Scientist: The target is an H-type lectin domain-containing protein from an Acidobacteriota bacterium: MRIENGRYSAGEFHERWGLVEGGLSRKRIFTDKINFSGPFENPPKVLIAISGFDISDAGVSFRSSFDVQAAHITAEGFTVQFNAYEASRVRSLTVDWLAIGA

The starting nanobody, numbered sequentially along its chain, is: QVQLVESGGGLVQAGGSLRLSCGASGTTFTFDSMGWYRQASGKQRELVASIAVDGDILYADSVKGRFTISRDNAKNTVYLQMNSLKPEDTAVYYCKAIYYTDDDPYAYWGQGTQVTVSS

Structure prediction before any mutation:
């Protein structure tokens, strides 16, 4: 049993950030790649959780709806994915993650 | 290759007006969001205004009632009408455009145009 953990943050100062703009009724995403310090024998289980956020209210009443997921999990890493729904205005997110495998 | 080109910056006295324009070239798609950021010397870049393809608009509190954003979707062009300008509006103004996908969005930035408001 091998365990690896980390923390990832990104926000509006990232050039590819698009989660503040566009109060559209559609899913907006931000992704980045997380590499493990060395490969697991097989793709591990990855648990991911929001540990911090910064959101804005853009004038009109909207609900804020956003989450995170670990996607495309391989022996070498995974894609961190932030999802913003509806007209949510997300300025930044911080996540803690945990990988468990062999 | 997508390029965003700002125009309309310059020197103006306090209380004056400027109109910024930003046109996109090198693309056949309409951006989902276009908008303006500004960066004053020694400060973080900040959102000034954005407008979505469906007309949803966001303004920074510091510019509400003085600035008006609009866009021409057919031309992929965004405008910022800046009225009642104050010295604190002095900054480099950057155009930003976003096209959302099911994966990473395409986000593009212009090179910036200087706005200087003198007292």
């Amino acid at each position: 049993m091998r365990i690896e953990n980390g923390r990832y943050s990104a926000g509006e100062f990232h050039e590819r950030w698009g989660l503040v703009e566009g109060g559209l009724s559609r899913k907006r995403i931000f992704t980045d790649k997380i590499n493990f310090s060395g490969p697991f024998e097989n793709p591990p289980k990855v648990l991911i959780a929001i540990s911090g956020f910064d959101i804005s209210d853009a004038g009109v009443s909207f609900r804020s709806s956003f989450d995170v997921q670990a996607a495309h999990i391989t022996a070498e890493g995974f894609t961190v994915q932030f999802n913003a729904y509806e007209a949510s205005r997300v300025r930044s997110l911080t996540v803690d993650w945990l990988a468990i495998g062999a | 290759q997508v390029q965003l080109v700002e125009s309309g910056g310059g020197l103006v006295q306090a209380g004056g007006s400027l109109r910024l324009s930003c046109g996109a070239s090198g693309t056949t798609f309409t951006f989902d969001s276009m908008g303006w950021y500004r960066q004053a010397s020694g400060k973080q870049r900040e959102l000034v205004a954005s407008i979505a393809v469906d007309g949803d608009i966001l303004y920074a509190d510091s510019v509400k009632g003085r600035f008006t954003i609009s866009r021409d979707n057919a031309k992929n062009t965004v405008y910022l009408q800046m009225n009642s300008l104050k010295p604190e509006d002095t900054a480099v103004y950057y155009c930003k455009a976003i096209y959302y996908t099911d994966d990473d969005p395409y986000a593009y930035w212009g090179q910036g145009t200087q706005v200087t408001v003198s007292s």

Colleague: All structures and outcomes here are computed, so the verdicts reflect predicted interfaces and not measured affinities.

Scientist: Trial 1 is T101S in the binder's CDR3, where the threonine only grazes target R26. What happens?

Colleague: The variant is a better predicted binder and becomes the parent sequence. S101 has no steady contact, but binder Y100 moves its hydrogen bond from the backbone of target G18 to that of I29, and binder D102's backbone bonds to target R26. The benefit is probably indirect, through a shift in the loop.

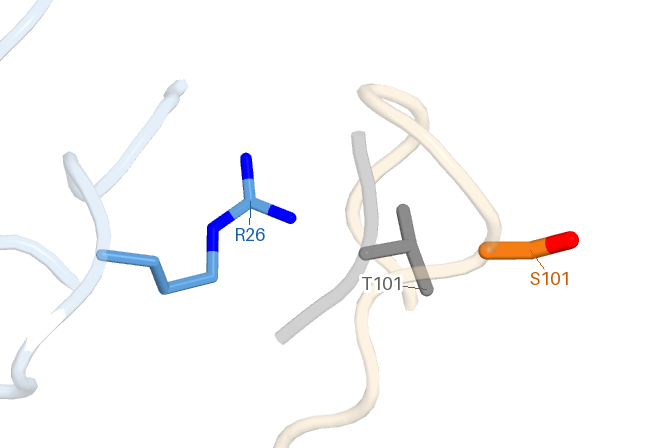
T101S near target R26, with the old side chain gray, the new one orange and target residues blue. Throughout, dashed lines are the polar contacts of just the one model drawn; the text counts only contacts that most of the models share.

Scientist: Trial 2 combines S50A and V53A in CDR2 with K96L in CDR3. S50 rests against target E21, and V53 has no steady partner. K96 forms a salt bridge with E21 and hydrogen-bonds to the backbone of target W17.

Colleague: This is a far poorer predicted binder, with no reliable placement on the target. Leucine can make neither of the lysine's polar interactions, which makes it the likeliest cause, though the three substitutions are not separated.

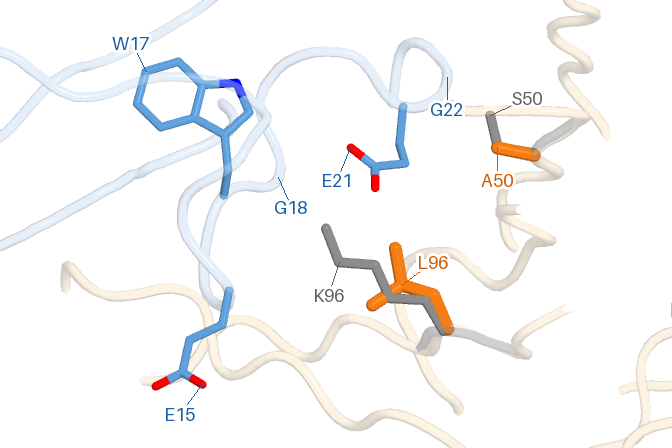
K96L and S50A, overlaid on the parent's pose, near target W17 and E21.

Scientist: What about trial 3, D32M and Y100K? D32 in CDR1 brushes target L24 and R26. Y100 lies against target R26, R28 and I29, and bonds to I29's backbone.

Colleague: The pair makes a much poorer predicted binder, and its position is uncertain. Replacing an aromatic ring with a positive charge beside two arginines plausibly hurts, as might removing the nearby aspartate.

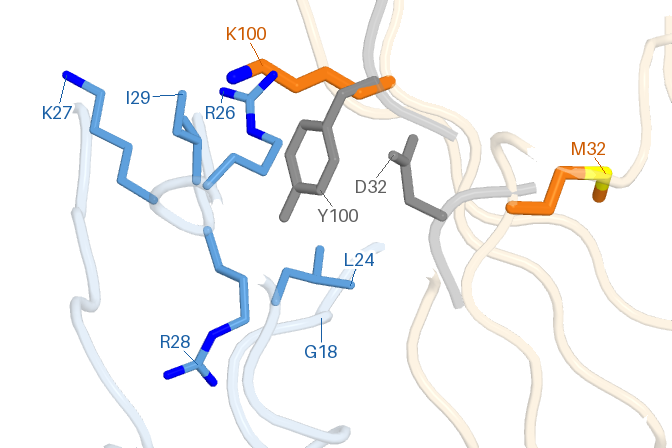
Y100K and D32M, overlaid on the parent's pose, near target L24, R26, R28 and I29.

Scientist: Trial 4 is D54G, D56E and D103T. In CDR2, D54 and D56 hydrogen-bond to the backbones of target S25 and G23, respectively. In CDR3, D103 pairs with target R26 and touches I29.

Colleague: No dependable complex emerges for this far poorer predicted binder. Two negative charges disappear near an arginine-rich surface, and glycine may loosen CDR2, but no single substitution can be blamed.

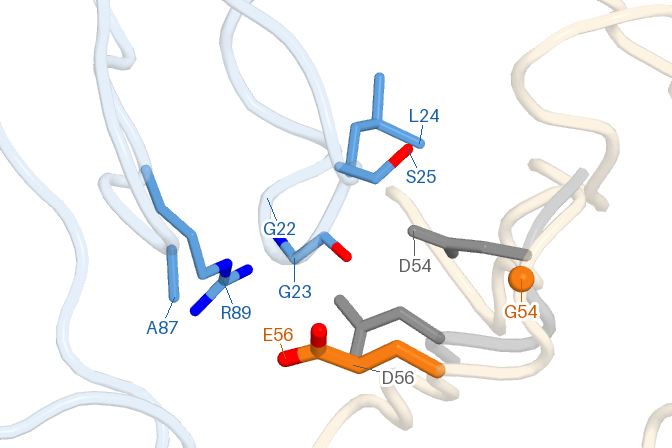
D56E and D54G near target G23, S25 and R89.

Scientist: Trial 5 brings S50N, D54Q and P105V. S50 touches target E21, D54 bonds to target S25's backbone, and P105 in CDR3 sits against target I29.

Colleague: It is an equally good predicted binder, near enough, so the parent sequence stays. Each new residue keeps the old partner. Binder D103 loses its salt bridge to target R26, while binder D104 gains a hydrogen bond to target T31. These and other exchanges along CDR3 may cancel out.

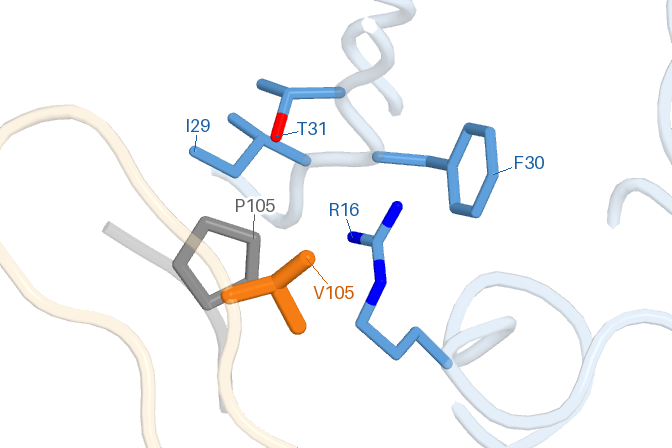
P105V near target I29, F30 and T31.

Scientist: Trial 6 is L58F, Y100F and D102S. L58 in CDR2 leans on target R89, Y100 contacts target R26, R28 and I29, and D102's backbone bonds to R26.

Colleague: The result is a much poorer predicted binder that settles into no clear pose. Phenylalanine keeps the ring at 100 but lacks the hydrogen-bonding hydroxyl. That loss, the charge removed at 102 or the added bulk at 58 could each matter.

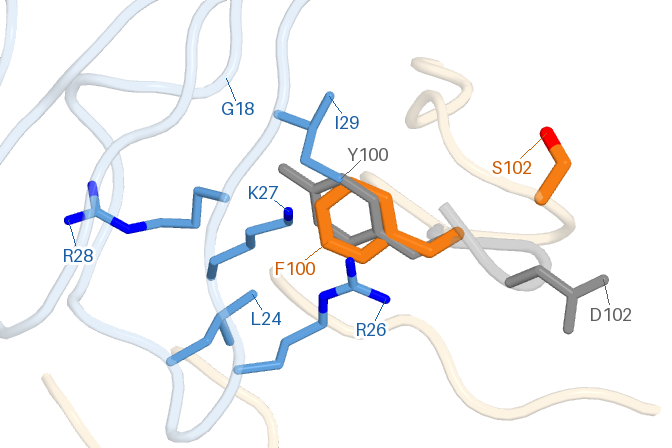
Y100F and D102S, overlaid on the parent's pose, near target G18, R26, R28 and I29.

Scientist: How does trial 7 fare, with S33T, D56E and I98T? S33 in CDR1 grazes target E21, D56 touches and bonds to target G23, and I98 in CDR3 covers target G18 and E21.

Colleague: It gives a poorer predicted binder. T33 makes firmer contact with E21, but E56 loses the hydrogen bond and T98 scarcely reaches E21. The longer acid may fit less well, and the smaller, polar threonine probably buries less surface than isoleucine.

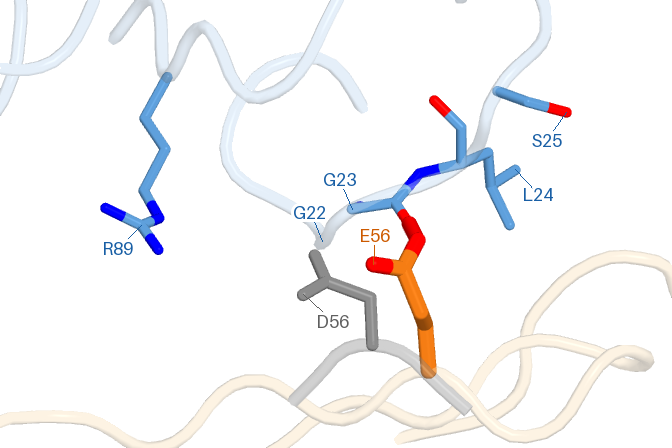
D56E near target G22, G23 and R89.

Scientist: Trial 8 joins D54V, K96L and P105F. D54 bonds to target S25, K96 holds target W17 and E21, and P105 touches target I29.

Colleague: This one is a far poorer predicted binder, without a trustworthy pose. It shares K96L with trial 2, which adds to the suspicion there, although a bulky ring at 105 or the lost bond at 54 could contribute.

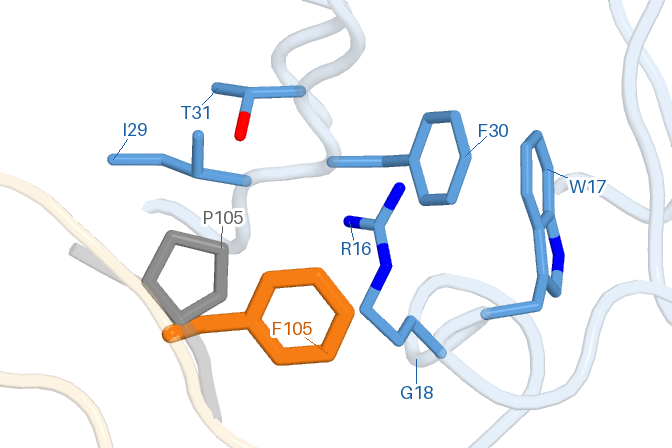
P105F, overlaid on the parent's pose, near target R16, I29 and F30.

Scientist: Trial 9 is D103E alone. The aspartate forms a salt bridge with target R26 and rests on I29.

Colleague: Lengthening it yields a poorer predicted binder. E103 leaves both partners and only skims target T31 and H72. Binder D32 takes over the pairing with R26, but the hydrogen bonds gained in trial 1 vanish. Trial 5 tolerates similar losses, so the contacts explain this only partly.

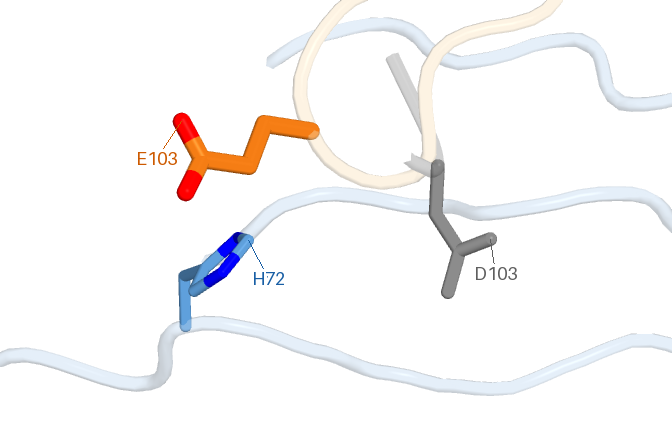
D103E near target H72, with the old binder overlaid on the new pose.

Scientist: Trial 10 changes CDR3 with S101T, P105L and A107V. S101 has no steady contact, P105 touches target I29, and A107 sits against target R16.

Colleague: Together they make a better predicted binder, which becomes the parent sequence. L105 nestles among target G18, L19, I29 and F30 and forms a backbone-to-backbone hydrogen bond with I29. Leucine offers both a branched nonpolar side chain and the backbone NH that proline lacks. V107 stays on R16, and the restored T101 grazes target R26 and I29.

Binder Y100 trades I29 for bonds to the backbones of target G18 and E21, and binder D104 bonds to target T31's backbone. L105 looks like the main contributor, but it is not tested alone here.

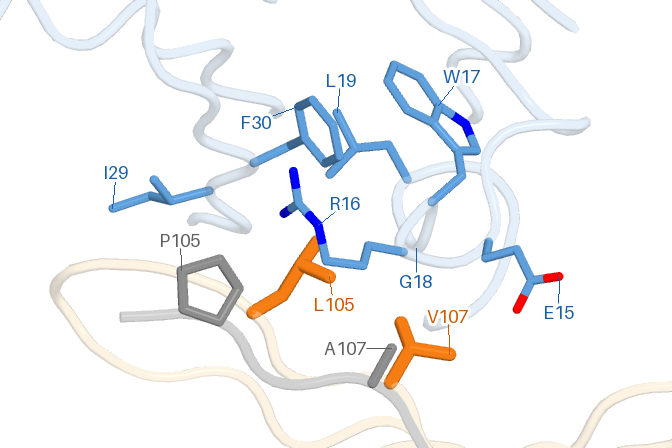
P105L and A107V near target R16, G18, L19, I29 and F30.

Scientist: Trial 11 is D54Y, D104V and L105W. D54 now just brushes target L24, D104 bonds to target T31's side chain and backbone, and L105 occupies the patch around target L19 and F30.

Colleague: The variant is a much poorer predicted binder and cannot be placed with confidence. Valine's side chain cannot hydrogen-bond, and tryptophan may be too large for the patch. The tyrosine's part is unknown.

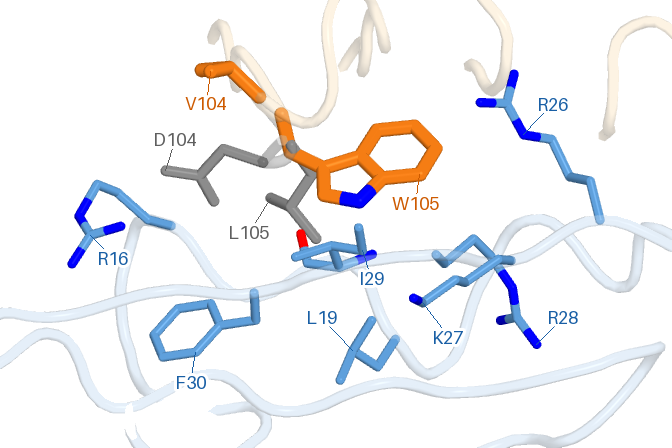
L105W and D104V, overlaid on the parent's pose, near target L19, I29 and F30.

Scientist: And trial 12, with S33G, D104E and L105K? S33 lightly touches target E21 and G22, D104 holds target T31, and L105 contacts target G18, L19, I29 and F30.

Colleague: They produce a far poorer predicted binder with no well-defined pose. Lysine would bring charge into a largely nonpolar site, and glutamate may overshoot T31, though either effect is mixed with that of the glycine.

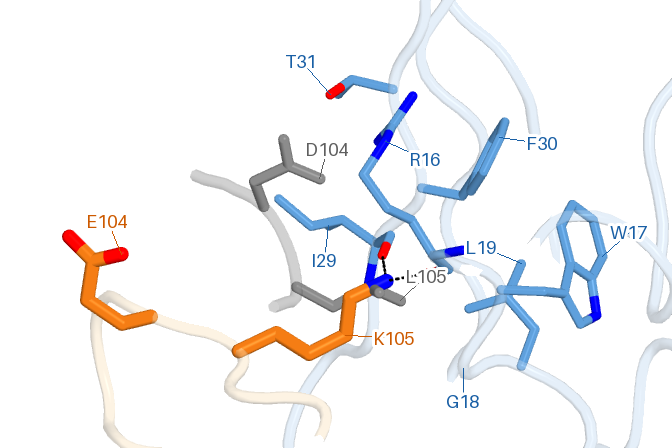
L105K and D104E near target L19, I29, F30 and T31.

Scientist: Trial 13 is K96G by itself. The lysine still bonds to target W17's backbone and pairs with E21.

Colleague: That alone makes a far poorer predicted binder, again lacking a reliable pose. This isolates position 96. Both glycine and leucine remove the charged amine, so its interactions with E21 and W17 probably anchor the complex.

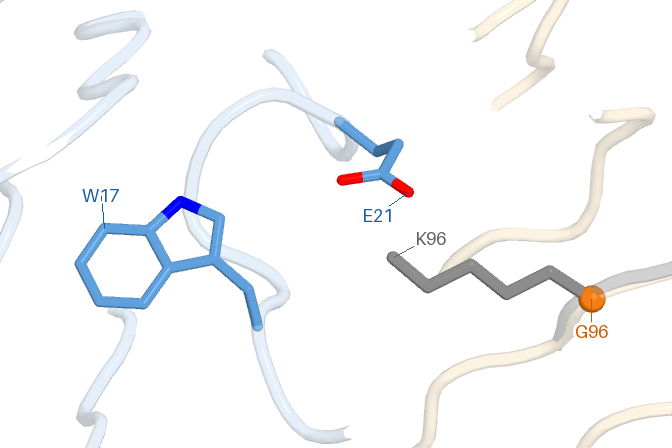
K96G, overlaid on the parent's pose, near target W17 and E21.

Scientist: Trial 14 pairs F31L with D103E. Binder F31 in CDR1 has no steady target contact, and D103 now only grazes target I29 and T31.

Colleague: This is a better predicted binder and takes over as the parent sequence. L31 still has no steady partner and E103 grazes the same residues, so contacts do not explain the gain. Unlike in trial 9, position 103 has no salt bridge to lose, but the benefit could equally come from F31L.

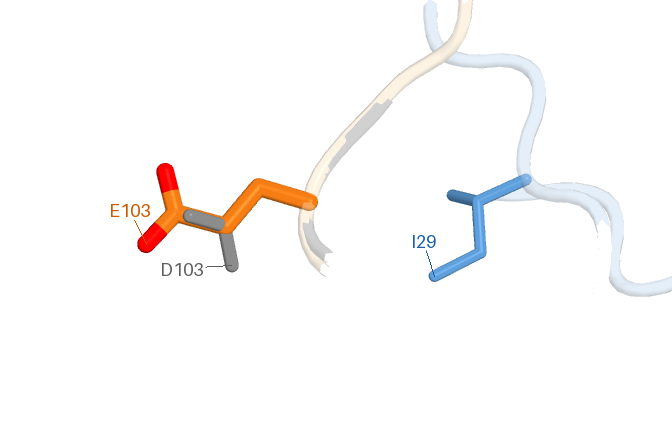
D103E near target I29.

Scientist: Trial 15 is L105I. The leucine touches target G18, L19, I29 and F30, and its backbone bonds to I29.

Colleague: The isomer is a far poorer predicted binder. I105 keeps G18 and I29 but loses L19, F30 and the backbone bond, and binder D104 loses its bond to target T31's backbone. Isoleucine branches closer to the main chain, which likely limits its reach and disturbs the loop. Shape seems to matter here as well as hydrophobicity.

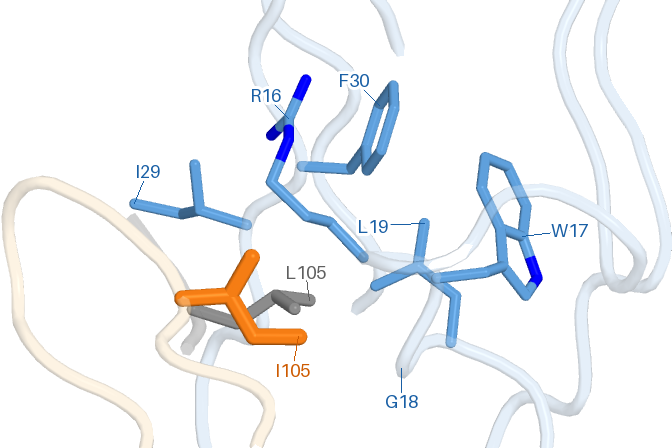
L105I near target G18, L19, I29 and F30.

Scientist: Trial 16 is L58G and T101E. L58 lies against target R89, and T101 skims target R26 and I29.

Colleague: A much poorer predicted binder results. G58 scarcely contacts target A58 and R89, and E101 finds no steady partner. The binder loses its R45 and D102 salt bridges to target E15 and R26, and Y100's bond to target E21. New contacts, including binder D32 with R26 and S50 with R89, apparently do not compensate. Lost packing or an extra charge in an already acidic loop may be responsible.

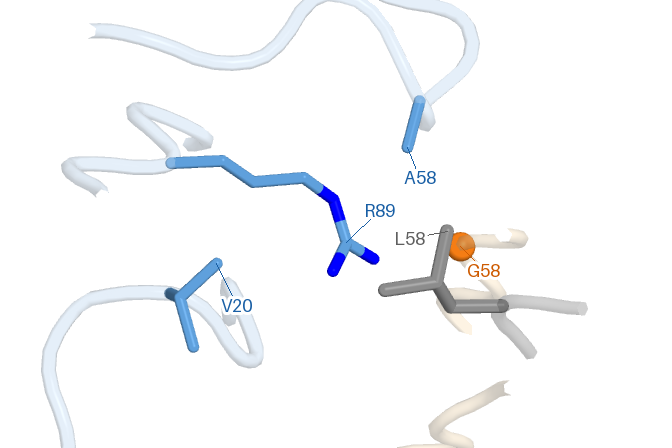
L58G near target V20, A58 and R89.

Scientist: Which design is best overall?

Colleague: The one from trial 14, a far better predicted binder than the start, with a confidently modelled interface. It carries F31L, D103E, P105L and A107V, with position 101 back at threonine: QVQLVESGGGLVQAGGSLRLSCGASGTTFTLDSMGWYRQASGKQRELVASIAVDGDILYADSVKGRFTISRDNAKNTVYLQMNSLKPEDTAVYYCKAIYYTDEDLYVYWGQGTQVTVSS

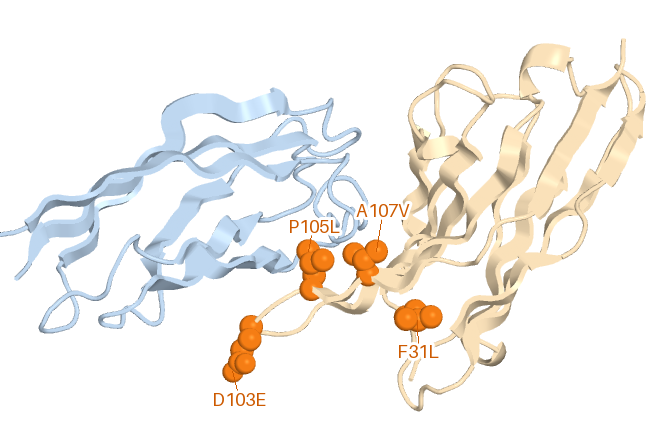
The final complex, with the target pale blue, the binder pale orange and side chains that differ from the start as orange spheres.

Scientist: So what does this target want from a binder?

Colleague: The predictions favor lysine at binder position 96, facing target E21 and W17, and leucine at 105, fitted against target L19, I29 and F30. Single substitutions support both.

With less direct evidence, they favor tyrosine at 100 bonding to the target's G18 and E21 backbones, a short acid at 104 for target T31, and acids at 56 and 102 for target R89 and R26. Nonpolar I98, L58 and V107 cover target G18, R89 and R16, respectively. From the framework, Y37 bonds to target E21, while R45 and W109 hold target E15.

They argue against removing the charge at 96 or putting isoleucine at 105. More tentatively, they disfavor aromatic or charged residues at 105, replacing Y100 or D104, and shrinking L58 or I98.